Q: How does a small protein grip a site that mixes acidic side chains, a greasy leucine and a loop of polar backbone groups? The site is on AbiEii, the nucleotidyl transferase toxin of a type IV toxin-antitoxin system from Actinomycetes.

Target sequence: MIERLYEVFATPRPGVVDFCDHCVDAANVTPFTTVPLRHLTSDQVGKFWLKSGTIGDEMFVRYLLPRVMELIALGELEADFFWLRLVAEAYEQGDPREQAAVREYFLATPVALAGLVREGPKAGPLTEWCRTPETLAVLERAALNQPDPSGALSDAHAELEAHLSSK

Starting minibinder: SEEEALRRVQELGRRGDAKHAAHFIRLVMKAHPNSSRENLEIMERSLILAIEKAEAAGKPATEAQRKTLAEVRRRINS

Predicted starting complex, target first:
Amino acid sequence: MIERLYEVFATPRPGVVDFCDHCVDAANVTPFTTVPLRHLTSDQVGKFWLKSGTIGDEMFVRYLLPRVMELIALGELEADFFWLRLVAEAYEQGDPREQAAVREYFLATPVALAGLVREGPKAGPLTEWCRTPETLAVLERAALNQPDPSGALSDAHAELEAHLSSK
Amino acid sequence: SEEEALRRVQELGRRGDAKHAAHFIRLVMKAHPNSSRENLEIMERSLILAIEKAEAAGKPATEAQRKTLAEVRRRINS
């Protein structure tokens, strides 16, 4: 599932990344052109994103996406609205292989799916897909069969169940 | 297994986590429709304990929690 993301979203590492020279040290950007994608830490990914805002951001987001999703699956990056919005945008603009890989990721990663239900965008094709009986069943099995110390799986299941019942 | 699920129910009860205890009990009852009266009584006691602790901490029982307790009791008496 993670390996499939790296395969379908494969994008050459950028040689140059635009950033605001007067706002940030080059050291915060250097890892993106010098560290292999699979070795970027959550700190490195996070610091760059706060400073980005130039032409080429769409291609650079696509490059980072598999690593962002991997870090979320590992619990090293939060499945919050900021990152999930980027995933949802990539899903909407993606071809069928890319969309399938994103769906497979969420079905295999209940913690990330819980984040998508609770913290993700309120509308769009990924949002519509993640609010279905299929995804409810995934959250139900996960909440019942794996540790949930924060209650995130339980909360996402309850929220989705209520949503489906109101329709 | 049901035994493992009941240990988690009891832990949630001891923590006073009424929200997650009630929700998890619903999942356990759905996954184990033939739970013994003894096991249902464990769920009832754990949920009551969680609710009482939550109320002592200023968190009143919600409608969902009350409905879950009523459901457990209904199954005990059926």

A: Polar groups give up water on binding and need partners in return, while nonpolar surfaces need a close fit. The binder presents its second helix to the site, with help from its first. It has 78 residues, so any higher residue number belongs to the target. All the structures here, and all the changes in binding, come from prediction rather than measurement.

Q: What does V28R do? Val28, on helix 2, only grazes the target's Leu144.

A: Predicted binding is essentially unchanged, and the starting design remains the incumbent. Arg28 also just brushes Leu144, while the binder's Leu27 picks up contact with His157. Position 28 probably lies far enough toward the rim to accommodate a long, charged side chain.

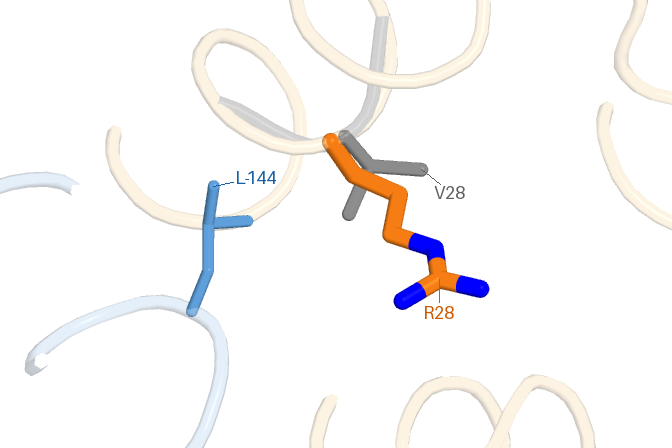
V28R beside Leu144, with the old side chain gray, the new one orange and target residues blue. Here and below, any dashes link polar atoms that lie close in one sampled model; a bond that most other predictions lack is treated as absent in the text.

Q: Next door, Leu27 rests against the target's Glu140 and Leu144. How does L27A fare?

A: It is a much poorer predicted binder, with no reliable placement on the target. A methyl group likely cannot fill the space that leucine occupies between Leu144 and the carbon stem of Glu140.

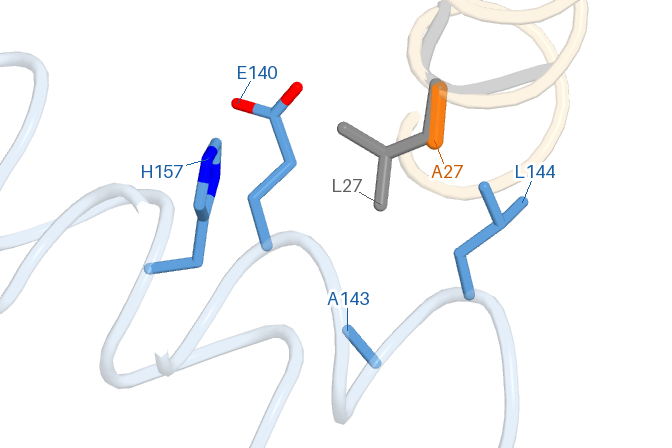
L27A, overlaid on the incumbent's pose, with target residues Glu140, Ala143, Leu144 and His157.

Q: Arg8, on helix 1, hydrogen bonds to the backbone of the target's Ala143 and Gln146. What about R8H?

A: The predicted effect is negative. His8 keeps no consistent contact with the target. Arginine's long chain ends in a group well suited to donating hydrogen bonds to backbone carbonyls, and histidine is probably too short to reach them.

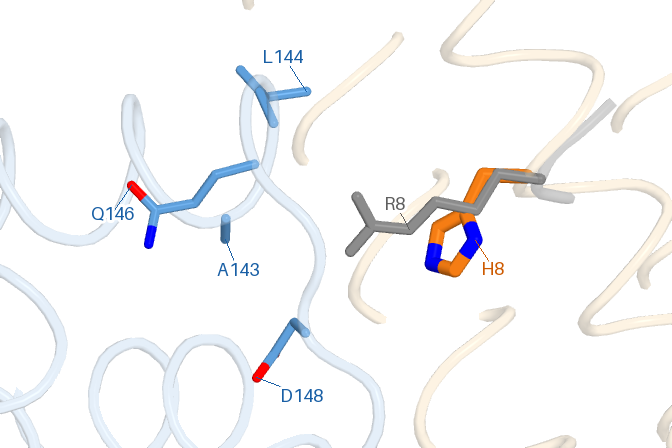
R8H with target residues Ala143, Leu144, Gln146 and Asp148.

Q: L27K puts a lysine where leucine meets Glu140 and Leu144. What happens?

A: The predicted effect is strongly negative, and the complex has no dependable arrangement. Lysine could in principle pair with Glu140, but it brings a charge next to Leu144 and lacks leucine's branched shape. Together with the alanine result, this suggests a need for nonpolar bulk.

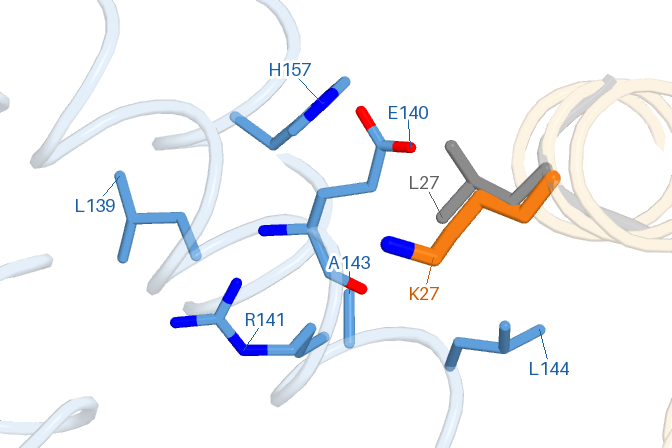
L27K, overlaid on the incumbent's pose, among target residues including Glu140, Leu144 and His157.

Q: Lys30, on helix 2, lies against the target's Glu140 and forms a salt bridge with it. And K30Y?

A: This variant is a far poorer predicted binder, and its docking is uncertain. Tyrosine removes the positive charge facing an acidic patch, and its rigid ring may fit badly where a flexible chain lay.

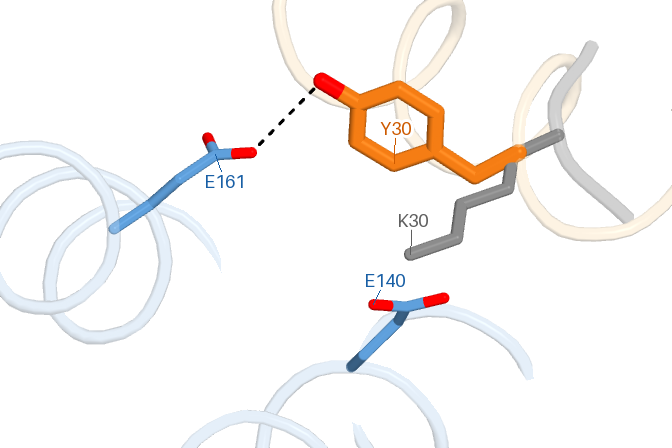
K30Y with the target's Glu140 and Glu161.

Q: Glu52, on helix 3, makes no lasting contact with the target. What comes of E52A?

A: The predicted effect is positive, and this variant becomes the incumbent. Ala52 does not engage the target either, so the contacts offer no explanation. Alanine may stabilize the helix, or losing a negative charge may help near an acidic site.

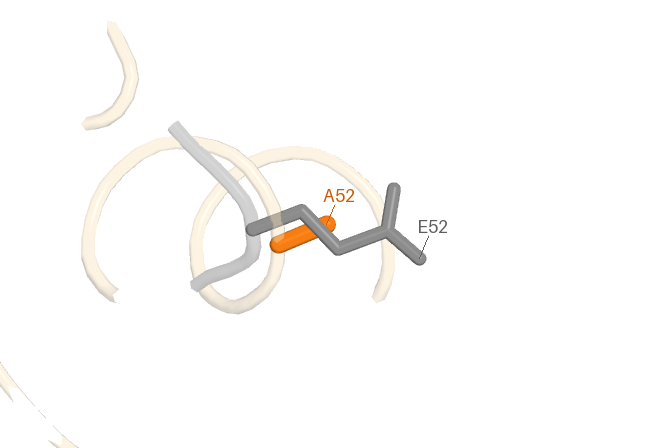
E52A, with no target residue close enough to be drawn.

Q: With Ala52 in place, how does R8Y compare? It replaces the arginine that bonds to the backbone of Ala143 and Gln146.

A: It is a much poorer predicted binder. Tyr8 merely skims the target's Asp148, and the backbone hydrogen bonds are gone. Like histidine, tyrosine apparently cannot reproduce arginine's combination of reach and hydrogen bond donors.

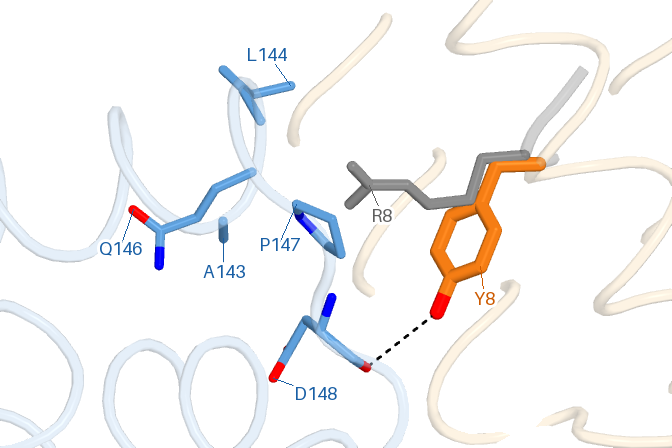
R8Y near target residues Ala143, Leu144, Gln146, Pro147 and Asp148.

Q: His20, on helix 2, sits against the target's Gly151 and hydrogen bonds to Asp155. What does H20D give?

A: A large negative predicted effect, with no well-defined binding position. Aspartate probably repels Asp155, and it has no ring to lay over the surface that Gly151 leaves open.

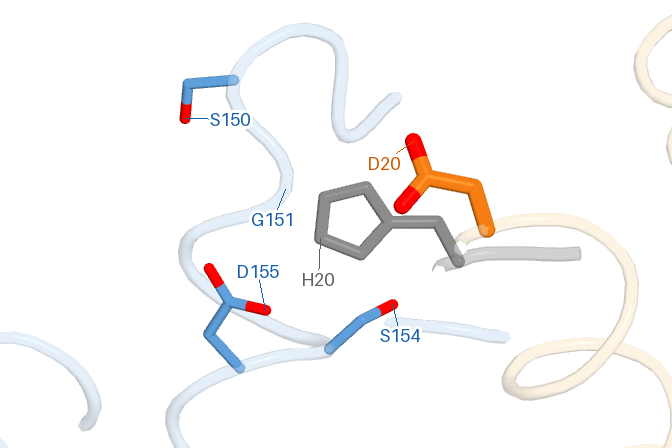
H20D with target residues Ser150, Gly151, Ser154 and Asp155.

Q: Arg26, also on helix 2, forms a salt bridge with the target's Glu161. How does R26Y turn out?

A: It is a better predicted binder and takes over as the incumbent, retaining Ala52. Tyr26 both hydrogen bonds to Glu161 and packs against it, although the binder's His23 loses its packing on His157. Tyrosine plausibly keeps a polar link while covering more of the glutamate, which may be worth more than an exposed salt bridge.

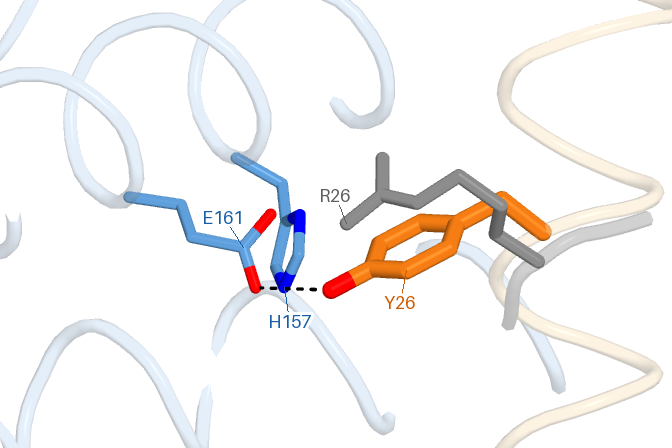
R26Y with the target's His157 and Glu161.

Q: Lys19, on the same helix, has a salt bridge to the target's Asp155. What is the result of K19Y?

A: Here the predicted effect is sharply negative. Tyr19 makes only glancing contact with Asp155 and Ala158. It seems to surrender the charge pair without gaining the packing and hydrogen bond that tyrosine finds at position 26.

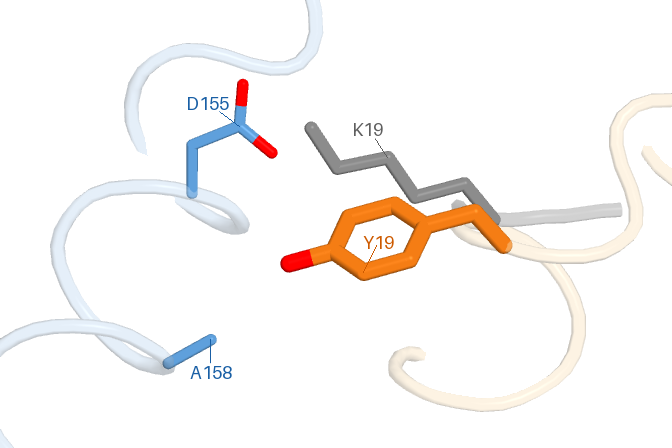
K19Y with the target's Asp155 and Ala158.

Q: What about H20M, at the histidine that touches Gly151 and bonds to Asp155?

A: The variant is a far poorer predicted binder and has no convincing pose. Methionine is neutral, so charge repulsion cannot be the whole explanation at this position. Both replacements lack histidine's flat ring and its ability to donate a hydrogen bond to Asp155, which is the likelier common cause.

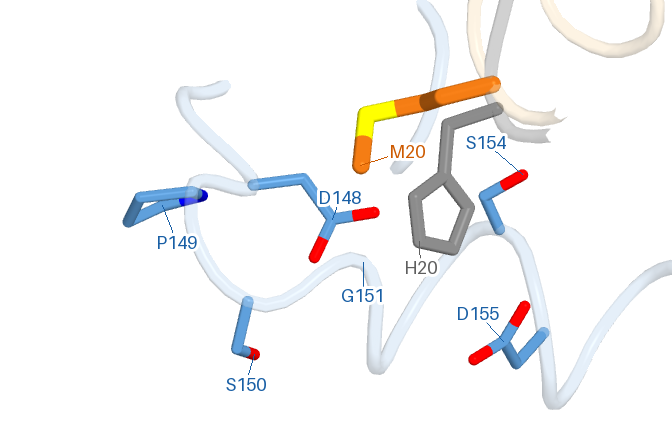
H20M beside target residues including Gly151, Ser154 and Asp155.

Q: A5Q/F24L/L49E combines three mutations. Ala5 on helix 1 and Leu49 on helix 3 have no stable target contact, while Phe24 on helix 2 packs against Leu144. How do they fare together?

A: The predicted effect is positive, and all three join Tyr26 and Ala52 in the incumbent. Gln5 packs against Leu144 and hydrogen bonds to its backbone and to Asn145. Arg8 adds a bond to the Leu144 backbone too. Leu24 only lightly touches Ala143 and Leu144, and Glu49 stays out of the interface. The richer polar network is a plausible reason, but no mutation can be credited individually.

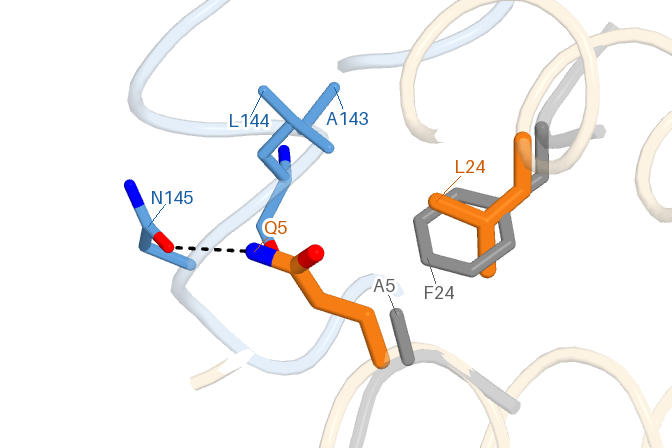
F24L and A5Q with target residues Ala143, Leu144 and Asn145.

Q: Consider L24R/Y26L/L27V. Leu24 skims Ala143 and Leu144, Tyr26 packs and hydrogen bonds with Glu161, and Leu27 rests on Glu140 and Leu144.

A: That makes a much poorer predicted binder, which cannot be placed with confidence. The variant puts a charge near Leu144, removes the hydroxyl facing Glu161 and shortens residue 27. The earlier sensitivity of Leu27 makes valine a suspect, though the effects cannot be separated.

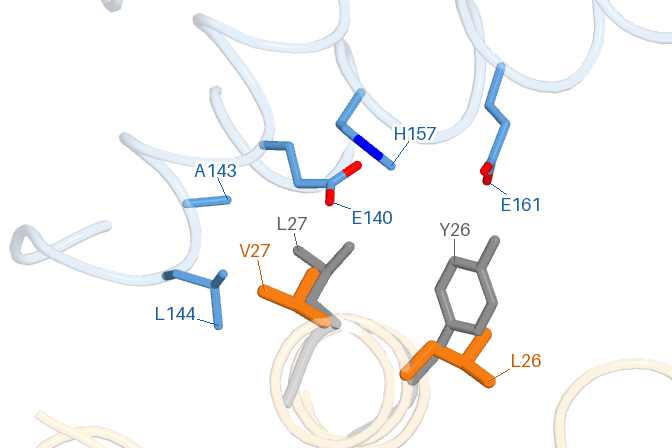
L27V and Y26L, overlaid on the incumbent's pose, with target residues including Glu140, Leu144 and Glu161.

Q: And L24Y alone, replacing the leucine that lightly touches Ala143 and Leu144?

A: The predicted effect is about neutral, so the incumbent keeps Leu24. Tyr24 packs against Leu144 and hydrogen bonds to its backbone, but the binder's Leu27 and Ala31 lose their packing on that same residue. The gains and losses may simply cancel.

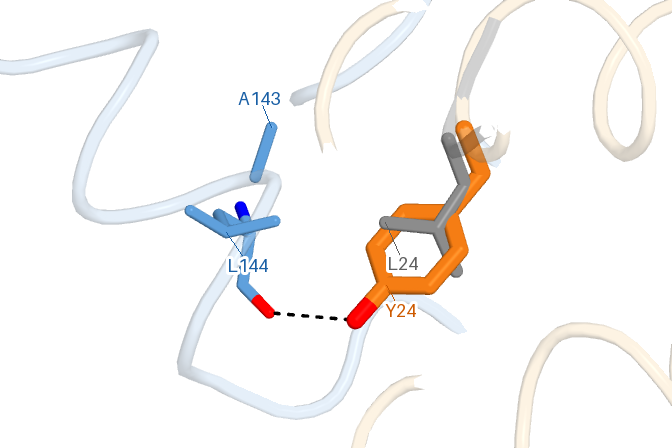
L24Y with the target's Ala143 and Leu144.

Q: What does Q5M/R8M/Y26F do? Gln5 engages Leu144 and Asn145, Arg8 bonds to the backbone of Ala143, Leu144 and Gln146, and Tyr26 packs and hydrogen bonds with Glu161.

A: Its predicted effect is strongly negative, and no trustworthy pose emerges. Each replacement keeps a similar size but removes hydrogen bonding groups, suggesting that bulk alone is insufficient. The individual costs are unknown, although losing Arg8 already hurts in the other variants at that position.

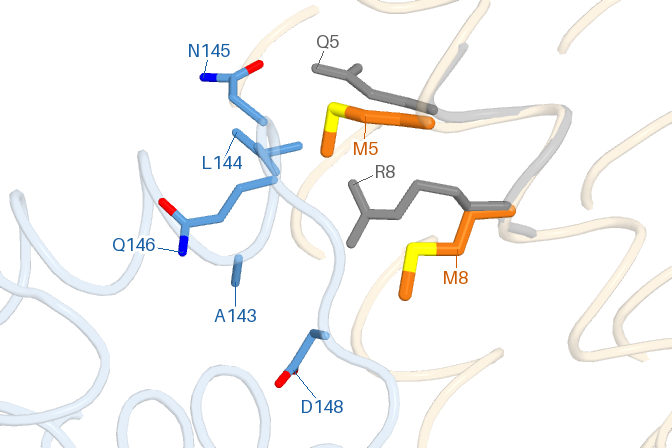
R8M and Q5M, overlaid on the incumbent's pose, with target residues Ala143, Leu144, Asn145, Gln146 and Asp148.

Q: Which design comes out best overall?

A: The one carrying A5Q/F24L/R26Y/L49E/E52A. It is a far better predicted binder than the starting design, and its interface is modelled with confidence.

Final sequence: SEEEQLRRVQELGRRGDAKHAAHLIYLVMKAHPNSSRENLEIMERSLIEAIAKAEAAGKPATEAQRKTLAEVRRRINS

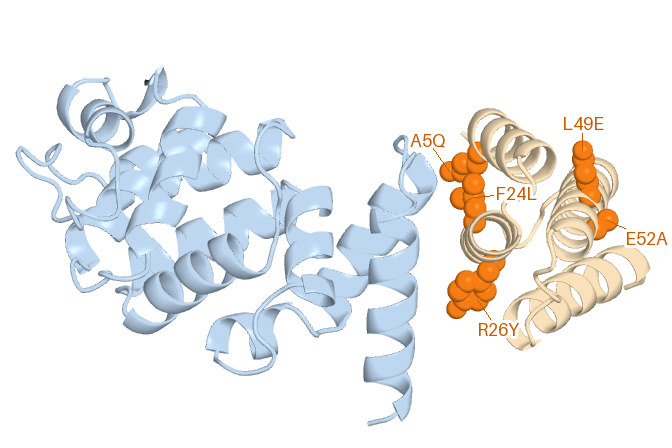
The whole final complex, with the target pale blue, the binder pale orange and side chains that differ from the start as orange spheres.

Q: What does this target want from a binder?

A: The predictions favor a nonpolar contact surrounded by well-matched polar ones. On helix 2, Leu27 supplies bulk against the target's Glu140 and Leu144, with Ala31 also covering Leu144. Positive charges suit positions 19 and 30, where Lys19 pairs with Asp155 and Lys30 with Glu140 and Glu161. His20 offers a ring to Gly151 and a hydrogen bond to Asp155, and tyrosine is preferred over arginine at 26, facing Glu161. His23 lies against Ser154 and Ala158 and bonds to His157, though no variant tests it.

On helix 1, the predictions favor a long hydrogen bond donor, Arg8, for the backbone of Ala143, Leu144 and Gln146. Gln5 extends that network, but its benefit is seen only in combination. There is some latitude at positions 24 and 28, and alanine is favored at 52, away from the interface.

They argue against shrinking or charging Leu27, replacing Arg8 or His20, trading either lysine for tyrosine, and exchanging the hydrogen bonding side chains at 5, 8 and 26 together for nonpolar ones.